The surface this binder covers has two parts: a pair of helices that mix hydrophobic and charged side chains, and neighbouring strands that carry aromatic and acidic ones. It belongs to the mRNA interferase RelE/StbE from Bacillota, and the binder is a nanobody.

Target sequence: MDKVYNVYWSQTALDELAGILAYPPEVKERIYLESFKRLSYTPTLTAKRIRFGKLEGYWARLGLYQVILVFEVDEDKSVIWIDGIKHKRENVYWKK

Starting nanobody: EVQLVESGGGLVQPGGSLRLSCAASGRRFGTFKMGWFRQAPGQEREFVALILWVFGSTDYSDSAKGRFTISRDNAKNTVYLQMNSLKPEDTGVYFCAASLQLSSDWDYWGQGTQVTVSS

The two are predicted to dock like this:
């Protein structure tokens, strides 16, 4: 069994999720809850490392409903921090 | 750790109004839900209202419905309890509470603010 990570959402990321006006509350809930399953095991397997900009060194991974989860990994503590979330069509961070 | 600081309590006449505030601060932990509880002398602490941060859903005790409104200000990390049509039985210490992500328990509690409703 691969390493298990404890996943946390920052308040900033929670605010960004709440701010996706196109999605009703039940969709936001599914995104939130599924993120824990998605990132607890092998969080970087299907993720891309952000190579430039103010988010350099963070990871980006597709979540449910075409959102992009932006997170950092603390390998020593086995912790994932979700620090940002954007809808795929609103994401400009890794195009810069 | 999350810290909760309540304000807005005081003495008010029956039929009056008060607005309680609870500011949340702390490093990195996201508060999933926030709520208000109250405790009168010699009574157990009782639920008043809650709000889910991301979803905006609210819930109220039977005694609060129709008179109290919980709301939030995301930019200030603050929740409010607007209390209208206050009655002497609303007297007590009001506590703000918050839960960590994934927790159903109320993990953090403020120190409380006194609300007194009397003629």
């Amino acid at each position: 069994m691969d390493k298990v990570y404890n996943v946390y959402w920052s308040q900033t990321a929670l605010d960004e999720l709440a701010g996706i006006l196109a999605y009703p509350p039940e969709v936001k809930e599914r995104i939130y809850l599924e993120s824990f399953k998605r990132l607890s095991y092998t969080p970087t397997l299907t993720a891309k490392r952000i190579r430039f900009g103010k988010l350099e060194g963070y990871w980006a991974r597709l979540g449910l409903y075409q959102v992009i989860l932006v997170f950092e990994v603390d390998e020593d503590k086995s912790v994932i921090w979700i620090d940002g979330i954007k809808h795929k069509r609103e994401n400009v961070y890794w195009k810069k | 750790e999350v810290q909760l600081v309540e304000s807005g309590g005081g003495l008010v006449q029956p039929g009056g109004s008060l607005r309680l505030s609870c500011a949340a601060s702390g490093r990195r932990f996201g508060t999933f839900k926030m709520g208000w509880f109250r405790q009168a002398p010699g009574q157990e602490r009782e639920f008043v209202a809650l709000i889910l941060w991301v979803f905006g859903s609210t819930d109220y005790s039977d005694s609060a419905k129709g008179r109290f409104t919980i709301s939030r200000d995301n930019a200030k990390n603050t929740v409010y309890l607007q209390m209208n049509s206050l009655k002497p039985e609303d007297t007590g210490v009001y506590f703000c509470a918050a839960s960590l992500q994934l927790s159903s328990d109320w993990d953090y509690w403020g120190q409380g603010t006194q609300v007194t409703v009397s003629s």

Residues are numbered sequentially along each chain, not by an antibody scheme. All structures and binding effects described here are computed, and none is measured.

At the start, the binder's CDR1 loop lies against the strands, where Arg28 forms salt bridges with the target's Glu72 and Asp83. In CDR2, Val54 and Phe55 rest on the helices, and in CDR3, Gln101 touches the target's Phe36. Each mutant is compared with the parent, meaning the best design so far. Replacements are always in the binder.

We begin with Arg28 to Tyr and Gly30 to Leu, both in CDR1. Predicted binding is greatly reduced. In the parent, Arg28 pairs with the target's acids and lies on its Trp81, while Gly30 makes a backbone hydrogen bond with the target's Trp9. The mutant has no reliable pose; lost charge or added bulk could be responsible.

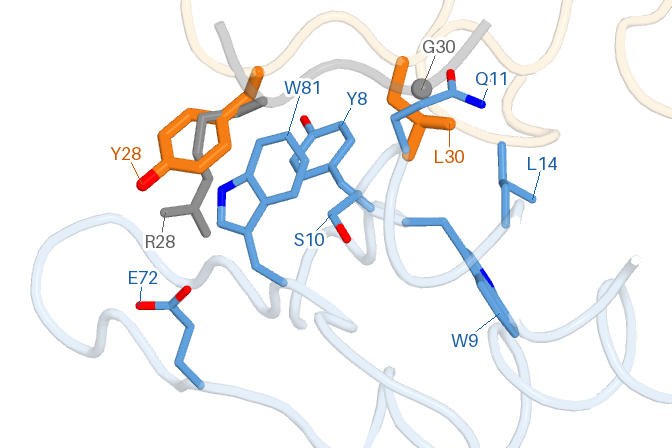
Arg28 to Tyr and Gly30 to Leu near the target's Trp9, Glu72 and Trp81, with old side chains gray, new ones orange and target residues blue. Throughout, dashed lines are the polar contacts of just the one model drawn; the discussion ignores those that don't recur across predictions.

Leu100 to Ile, in CDR3, is predicted to be harmful. Leu100 has no consistent contact with the target here, and the mutant cannot be placed with confidence, so the contacts offer no explanation.

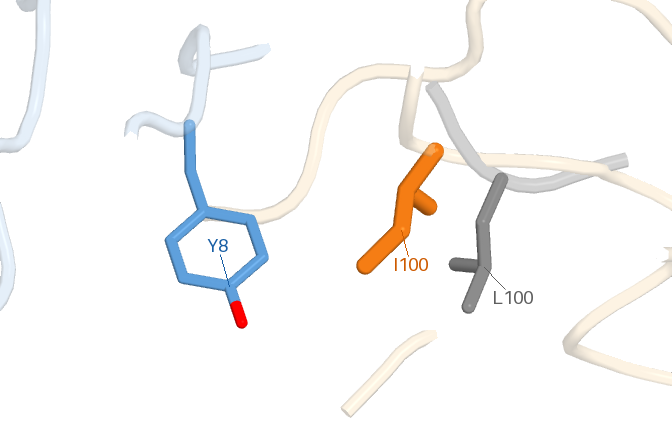
Leu100 to Ile beside the target's Tyr8.

Combining Phe32 to Ile in CDR1 with Leu102 to Val in CDR3 improves predicted binding. Phe32 packs against the target's Tyr32; isoleucine keeps that contact and adds the target's Leu14. Val102 also settles against the tyrosine, which Leu102 only grazes. Elsewhere, the binder's Arg27 gains hydrogen bonds to the target's Gln11 and Thr12, while Trp53 loses its bond to the target's Asp15. Smaller branched side chains may let the loops sit closer, though neither replacement can take the credit alone. Both are carried forward.

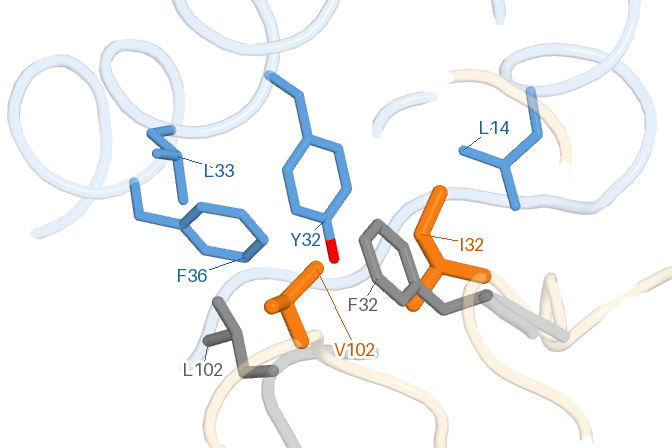
Phe32 to Ile and Leu102 to Val with the target's Leu14, Tyr32, Leu33 and Phe36.

With Arg27 to Thr, in CDR1, predicted binding is much weaker. Besides contacting the target's Gln11 and Thr12, the parent's arginine forms a salt bridge with the target's Asp15. Threonine is short and neutral, and losing that reach and charge probably explains why no convincing pose emerges.

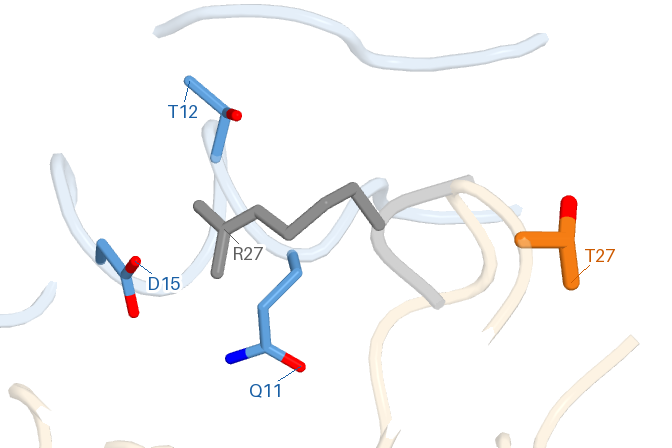
Arg27 to Thr, laid onto the parent's pose, with the target's Gln11, Thr12 and Asp15.

Ser57 to Lys, in CDR2, is expected to enhance affinity. Serine makes no lasting contact, whereas lysine forms a salt bridge with Glu29 on a target helix. A long, positive side chain apparently reaches an acid that serine cannot, and this seems to outweigh the loss of Trp53's packing against the target's Asp15. The parent now carries Ile32, Lys57 and Val102.

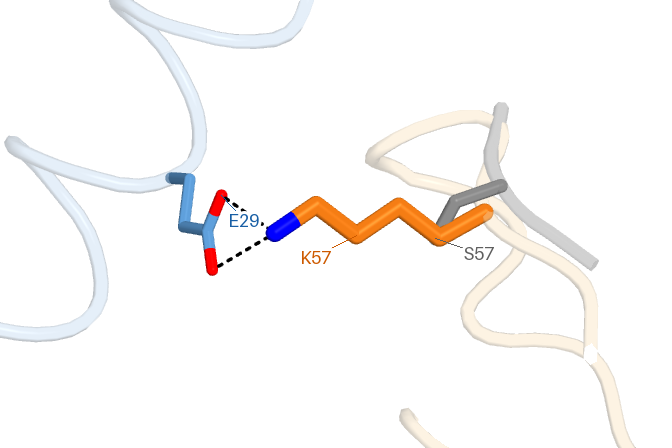
Ser57 to Lys beside the target's Glu29.

The mutant with Arg28 to Lys and, in CDR2, Trp53 to Arg scores far below the parent. Lysine keeps the target's Glu72 and Trp81 and gains a backbone bond to its Gln11, but loses Asp83; arginine's broad, forked tip is probably better at spanning neighbouring acids. Arg53 hydrogen-bonds to the target's Gln11 in place of tryptophan's hydrophobic packing on Leu14 and Ala18. The binder's Arg27 also lets go of the target's Gln11 and Thr12.

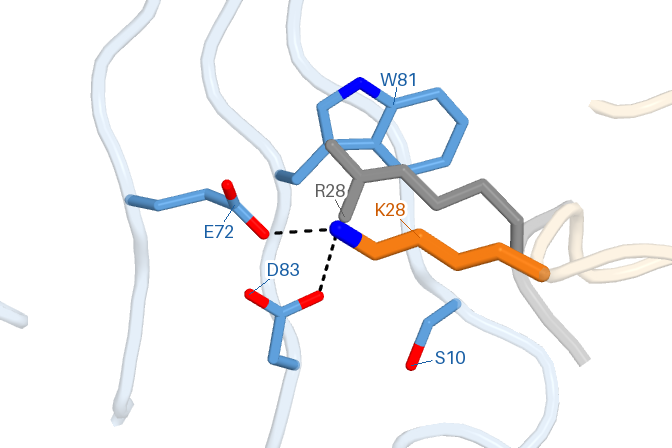
Arg28 to Lys with the target's Glu72, Trp81 and Asp83.

Arg28 to Leu together with Trp53 to Tyr is expected to reduce affinity sharply. Leucine cannot form salt bridges and merely brushes the target's Ser10 and Gln11, while the binder's Arg27 and Thr31 lose hydrogen bonds. Tyr53 preserves the packing on the target's Leu14 and Ala18 and adds a hydrogen bond to Asp15, so position 28 is the likelier culprit.

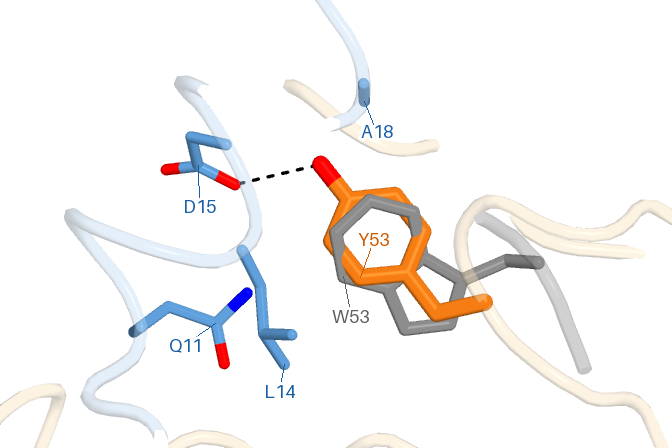
Trp53 to Tyr with the target's Gln11, Leu14, Asp15 and Ala18.

Phe29 to Met, in CDR1, leaves predicted binding about unchanged. Both side chains pack against the target's Trp81, although the binder's Arg27 stops packing on the target's Gln11. A flexible hydrophobic chain seems to serve as well as a ring here. The parent keeps Phe29.

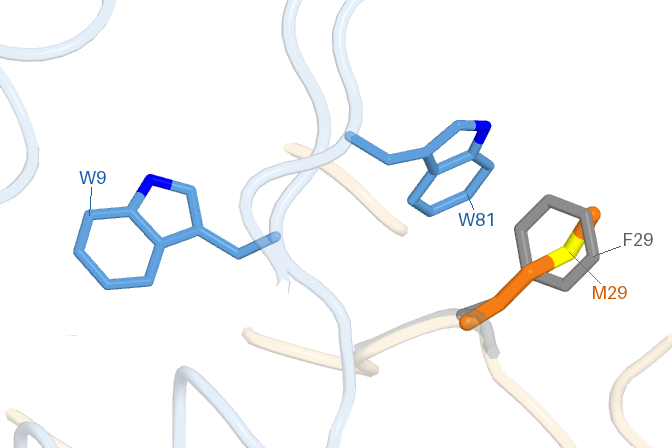
Phe29 to Met near the target's Trp9 and Trp81.

Two CDR2 replacements, Trp53 to Ser and Phe55 to Asn, are predicted to be very harmful together. Serine hardly reaches the target's Leu14 and Ala18, and the binder's Val54 loses them too. Phe55 lies across the target's Lys28, Glu29 and Tyr32, whereas asparagine shifts to Pro25 and hydrogen-bonds to its backbone. Small polar groups probably leave too much of the helices uncovered.

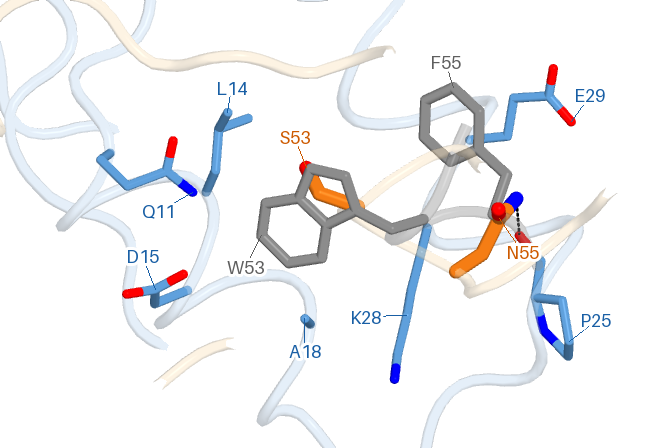
Trp53 to Ser and Phe55 to Asn with the target's Leu14, Ala18, Pro25, Lys28 and Glu29.

For Lys57 to Arg with Leu100 to Gly, predicted binding is essentially unchanged. Arginine keeps the salt bridge to the target's Glu29, suggesting that either positive side chain will do. Glycine gives up the packing that Leu100 now has on the target's Tyr8, but its backbone hydrogen-bonds to the target's Tyr32. The binder's Gln101 and Val102 also lose contacts. Gains and losses may cancel, and neither replacement is kept.

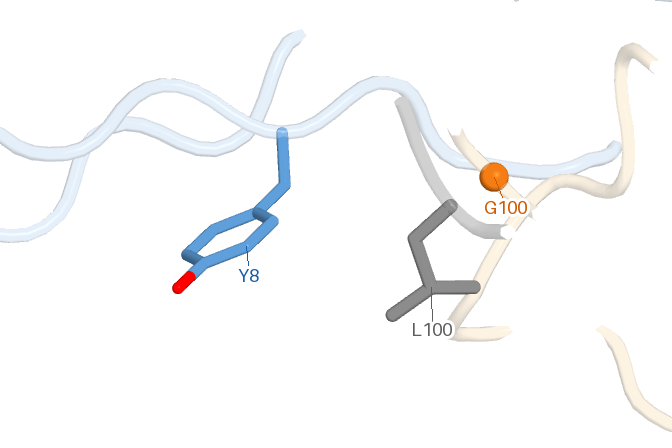
Leu100 to Gly beside the target's Tyr8.

Pairing Gly30 to Tyr with Phe55 to Met makes predicted binding far weaker, and no dependable pose is found. Gly30's backbone bond holds it close to the target's Trp9, where a ring may not fit. Methionine also lacks the flat face that Phe55 presents to the target's helix, so either replacement could contribute.

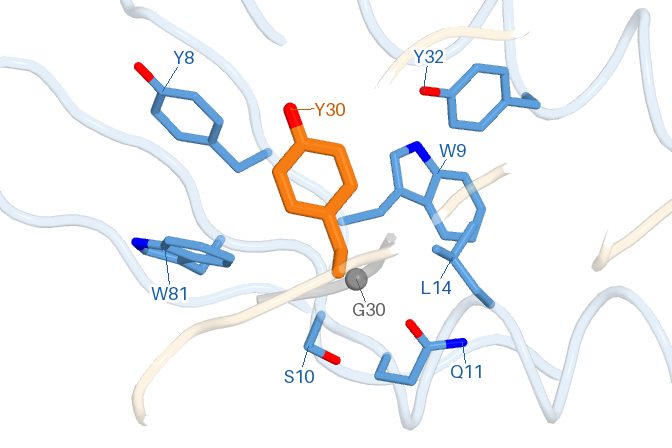
Gly30 to Tyr among the target's Tyr8, Trp9, Ser10, Gln11 and Leu14.

Arg28 to Glu with Val102 to Gly greatly reduces predicted binding. Glutamate would bring a negative charge to the target's Glu72 and Asp83, presumably turning attraction into repulsion, and glycine removes the side chain that packs on the target's Tyr32. The mutant's placement is too uncertain to confirm either idea.

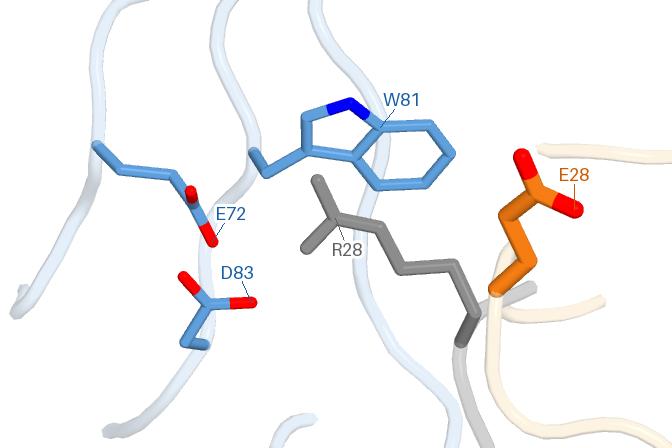
Arg28 to Glu, laid onto the parent's pose, with the target's Glu72, Trp81 and Asp83.

The combination of Arg27 to Gln and Gly30 to His scores well below the parent, by a wide margin, and yields no trustworthy pose. Glutamine can donate hydrogen bonds but cannot replace arginine's salt bridge to the target's Asp15. Histidine may crowd the backbone pairing with the target's Trp9.

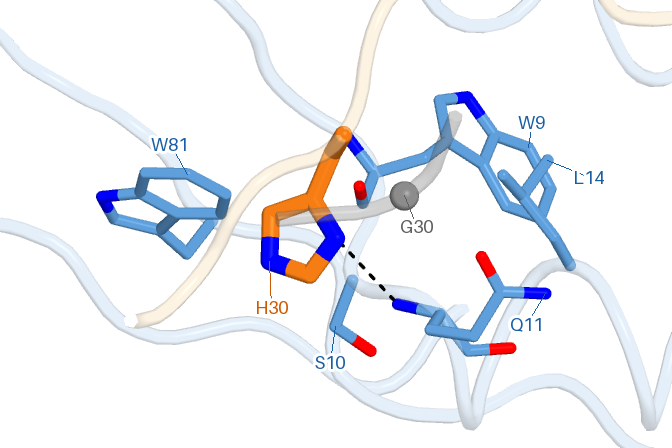
Gly30 to His near the target's Trp9, Ser10, Gln11 and Leu14.

Arg28 to Tyr with Phe55 to Leu is expected to reduce affinity severely. Tyrosine might stack on the target's Trp81 but has no charge for the acids beside it, and leucine offers the helix less surface than phenylalanine. With no reliable pose, these remain inferences from the parent.

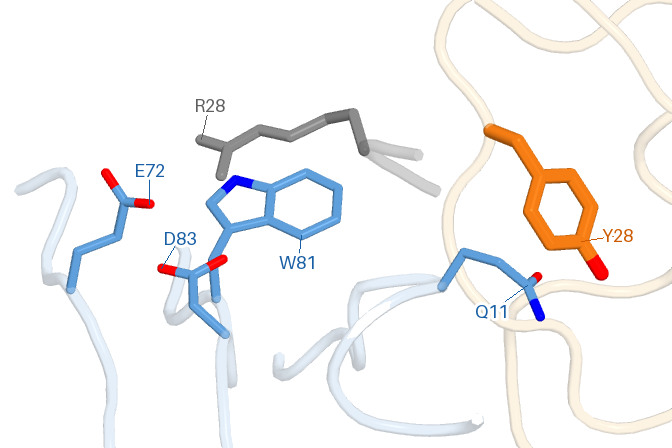
Arg28 to Tyr, laid onto the parent's pose, with the target's Glu72, Trp81 and Asp83.

When Arg28 to Leu is joined by Phe55 to Ile, predicted binding is much weaker and the binder's position is unresolved. Hydrophobicity alone is unlikely to replace salt bridges on the strands, and a compact side chain may not span the target's Lys28, Glu29 and Tyr32 as the ring does.

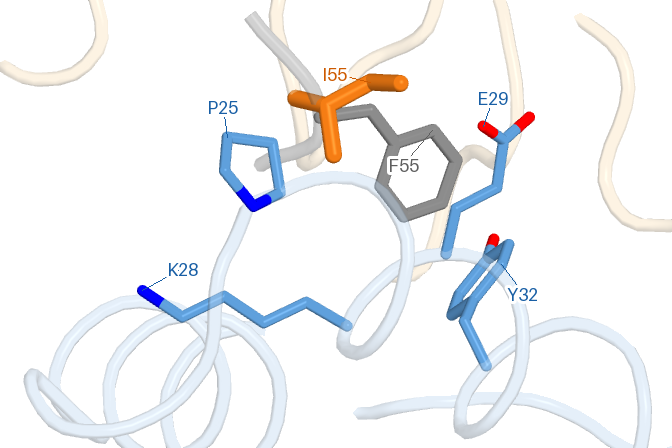
Phe55 to Ile with the target's Pro25, Lys28, Glu29 and Tyr32.

Arg28 to Lys with Ile32 to Thr is predicted to be highly harmful, leaving no credible pose. Lysine retains the charge, but in the earlier mutant it missed the target's Asp83. Threonine is branched like isoleucine, yet smaller and polar, which probably suits the target's Leu14 and Tyr32 poorly.

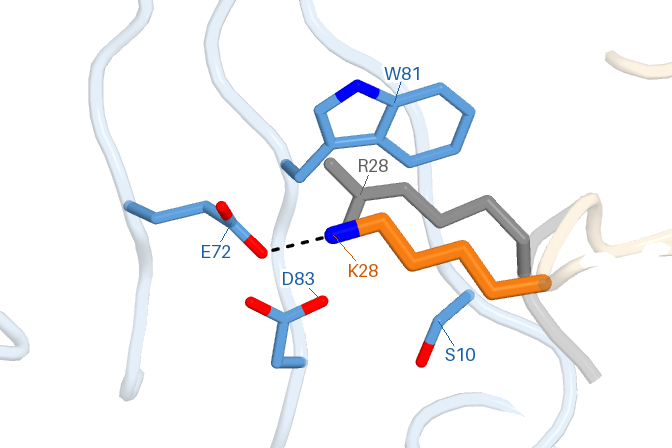
Arg28 to Lys near the target's Ser10, Glu72, Trp81 and Asp83.

Gly30 to Leu on its own greatly reduces predicted binding, and the mutant cannot be confidently placed. Here position 30 alone is enough to do the damage. The parent's bond to the target's Trp9 uses only backbone atoms, which leucine also has, so the likely problem is lack of room or a loop shape that needs glycine. Either reason fits the tyrosine and histidine mutants too.

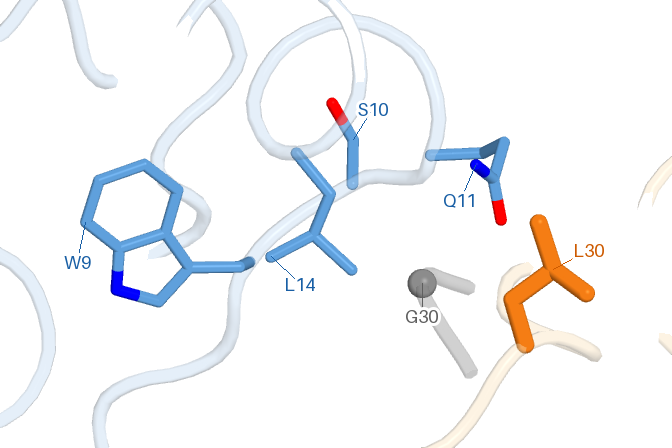
Gly30 to Leu with the target's Trp9, Ser10, Gln11 and Leu14.

With Phe29 to Met and Leu100 to Ile together, predicted binding is stronger. Methionine keeps the target's Trp81 and also reaches Tyr8, on which Ile100 packs as leucine does. The backbone bond to the target's Gln11 passes from the binder's Arg27 to Arg28, and Arg27 loses its other contacts with Gln11 and Thr12. Alone, Met29 is predicted to be harmless on this parent and Ile100 harmful on the starting design, so the gain probably depends on context, perhaps a shared fit around Tyr8. Both are carried forward.

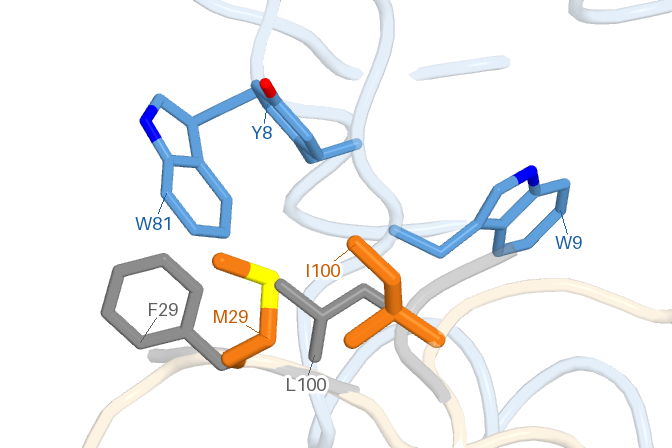
Phe29 to Met and Leu100 to Ile with the target's Tyr8, Trp9 and Trp81.

Phe55 to Ile with Ile100 to Tyr scores far below this parent. Ile55 leaves the target's Lys28, Glu29 and Tyr32 for Pro25, and Tyr100 abandons the target's Tyr8, only skimming its Tyr32. The binder's Lys57 loses its salt bridge, while Trp53 trades packing on the target's Ala18 for a hydrogen bond to Asp15. CDR2 appears to slip along the helices, though either replacement could cause this.

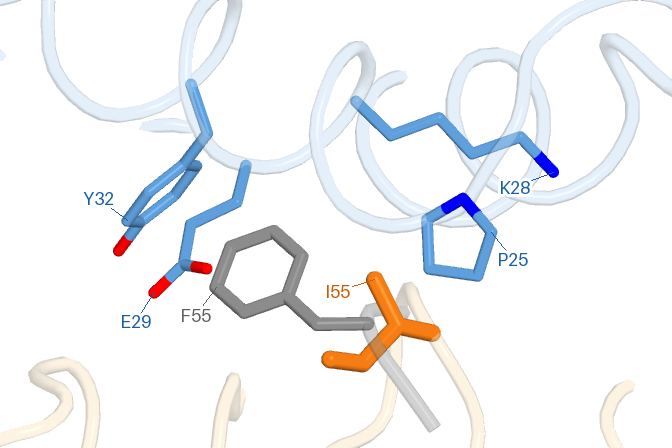
Phe55 to Ile against the target's Pro25, Lys28, Glu29 and Tyr32.

The best design therefore carries Phe29 to Met, Phe32 to Ile, Ser57 to Lys, Leu100 to Ile and Leu102 to Val. Its predicted binding is far stronger than the starting nanobody's, and its interface is modelled with confidence.

Final nanobody: EVQLVESGGGLVQPGGSLRLSCAASGRRMGTIKMGWFRQAPGQEREFVALILWVFGKTDYSDSAKGRFTISRDNAKNTVYLQMNSLKPEDTGVYFCAASIQVSSDWDYWGQGTQVTVSS

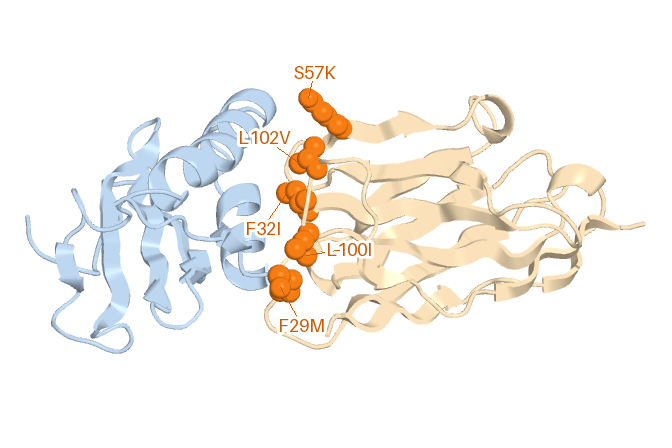
The final complex, with the target pale blue, the binder pale orange and side chains that differ from the start as orange spheres.

On the strands, the predictions favor arginine at binder position 28, spanning the target's Glu72 and Asp83, and glycine at 30, pairing with the backbone of the target's Trp9. Met29 and Ile100 are favored together against the target's Tyr8.

On the helices, they favor hydrophobic cover with positive charge at its edges. The binder's Ile32, Trp53 and Val54 gather around the target's Leu14, and Phe55 lays a ring across the target's Lys28, Glu29 and Tyr32. Lysine at 57, or probably arginine, pairs with the target's Glu29, and arginine is preferred at 27, near the target's Asp15.

The predictions argue against bulk at 30, loss of arginine at 27 or 28, small polar side chains at 32 or 53, and loss of the ring at 55. The evidence is most direct for 27 and 30, since the other warnings come from paired replacements.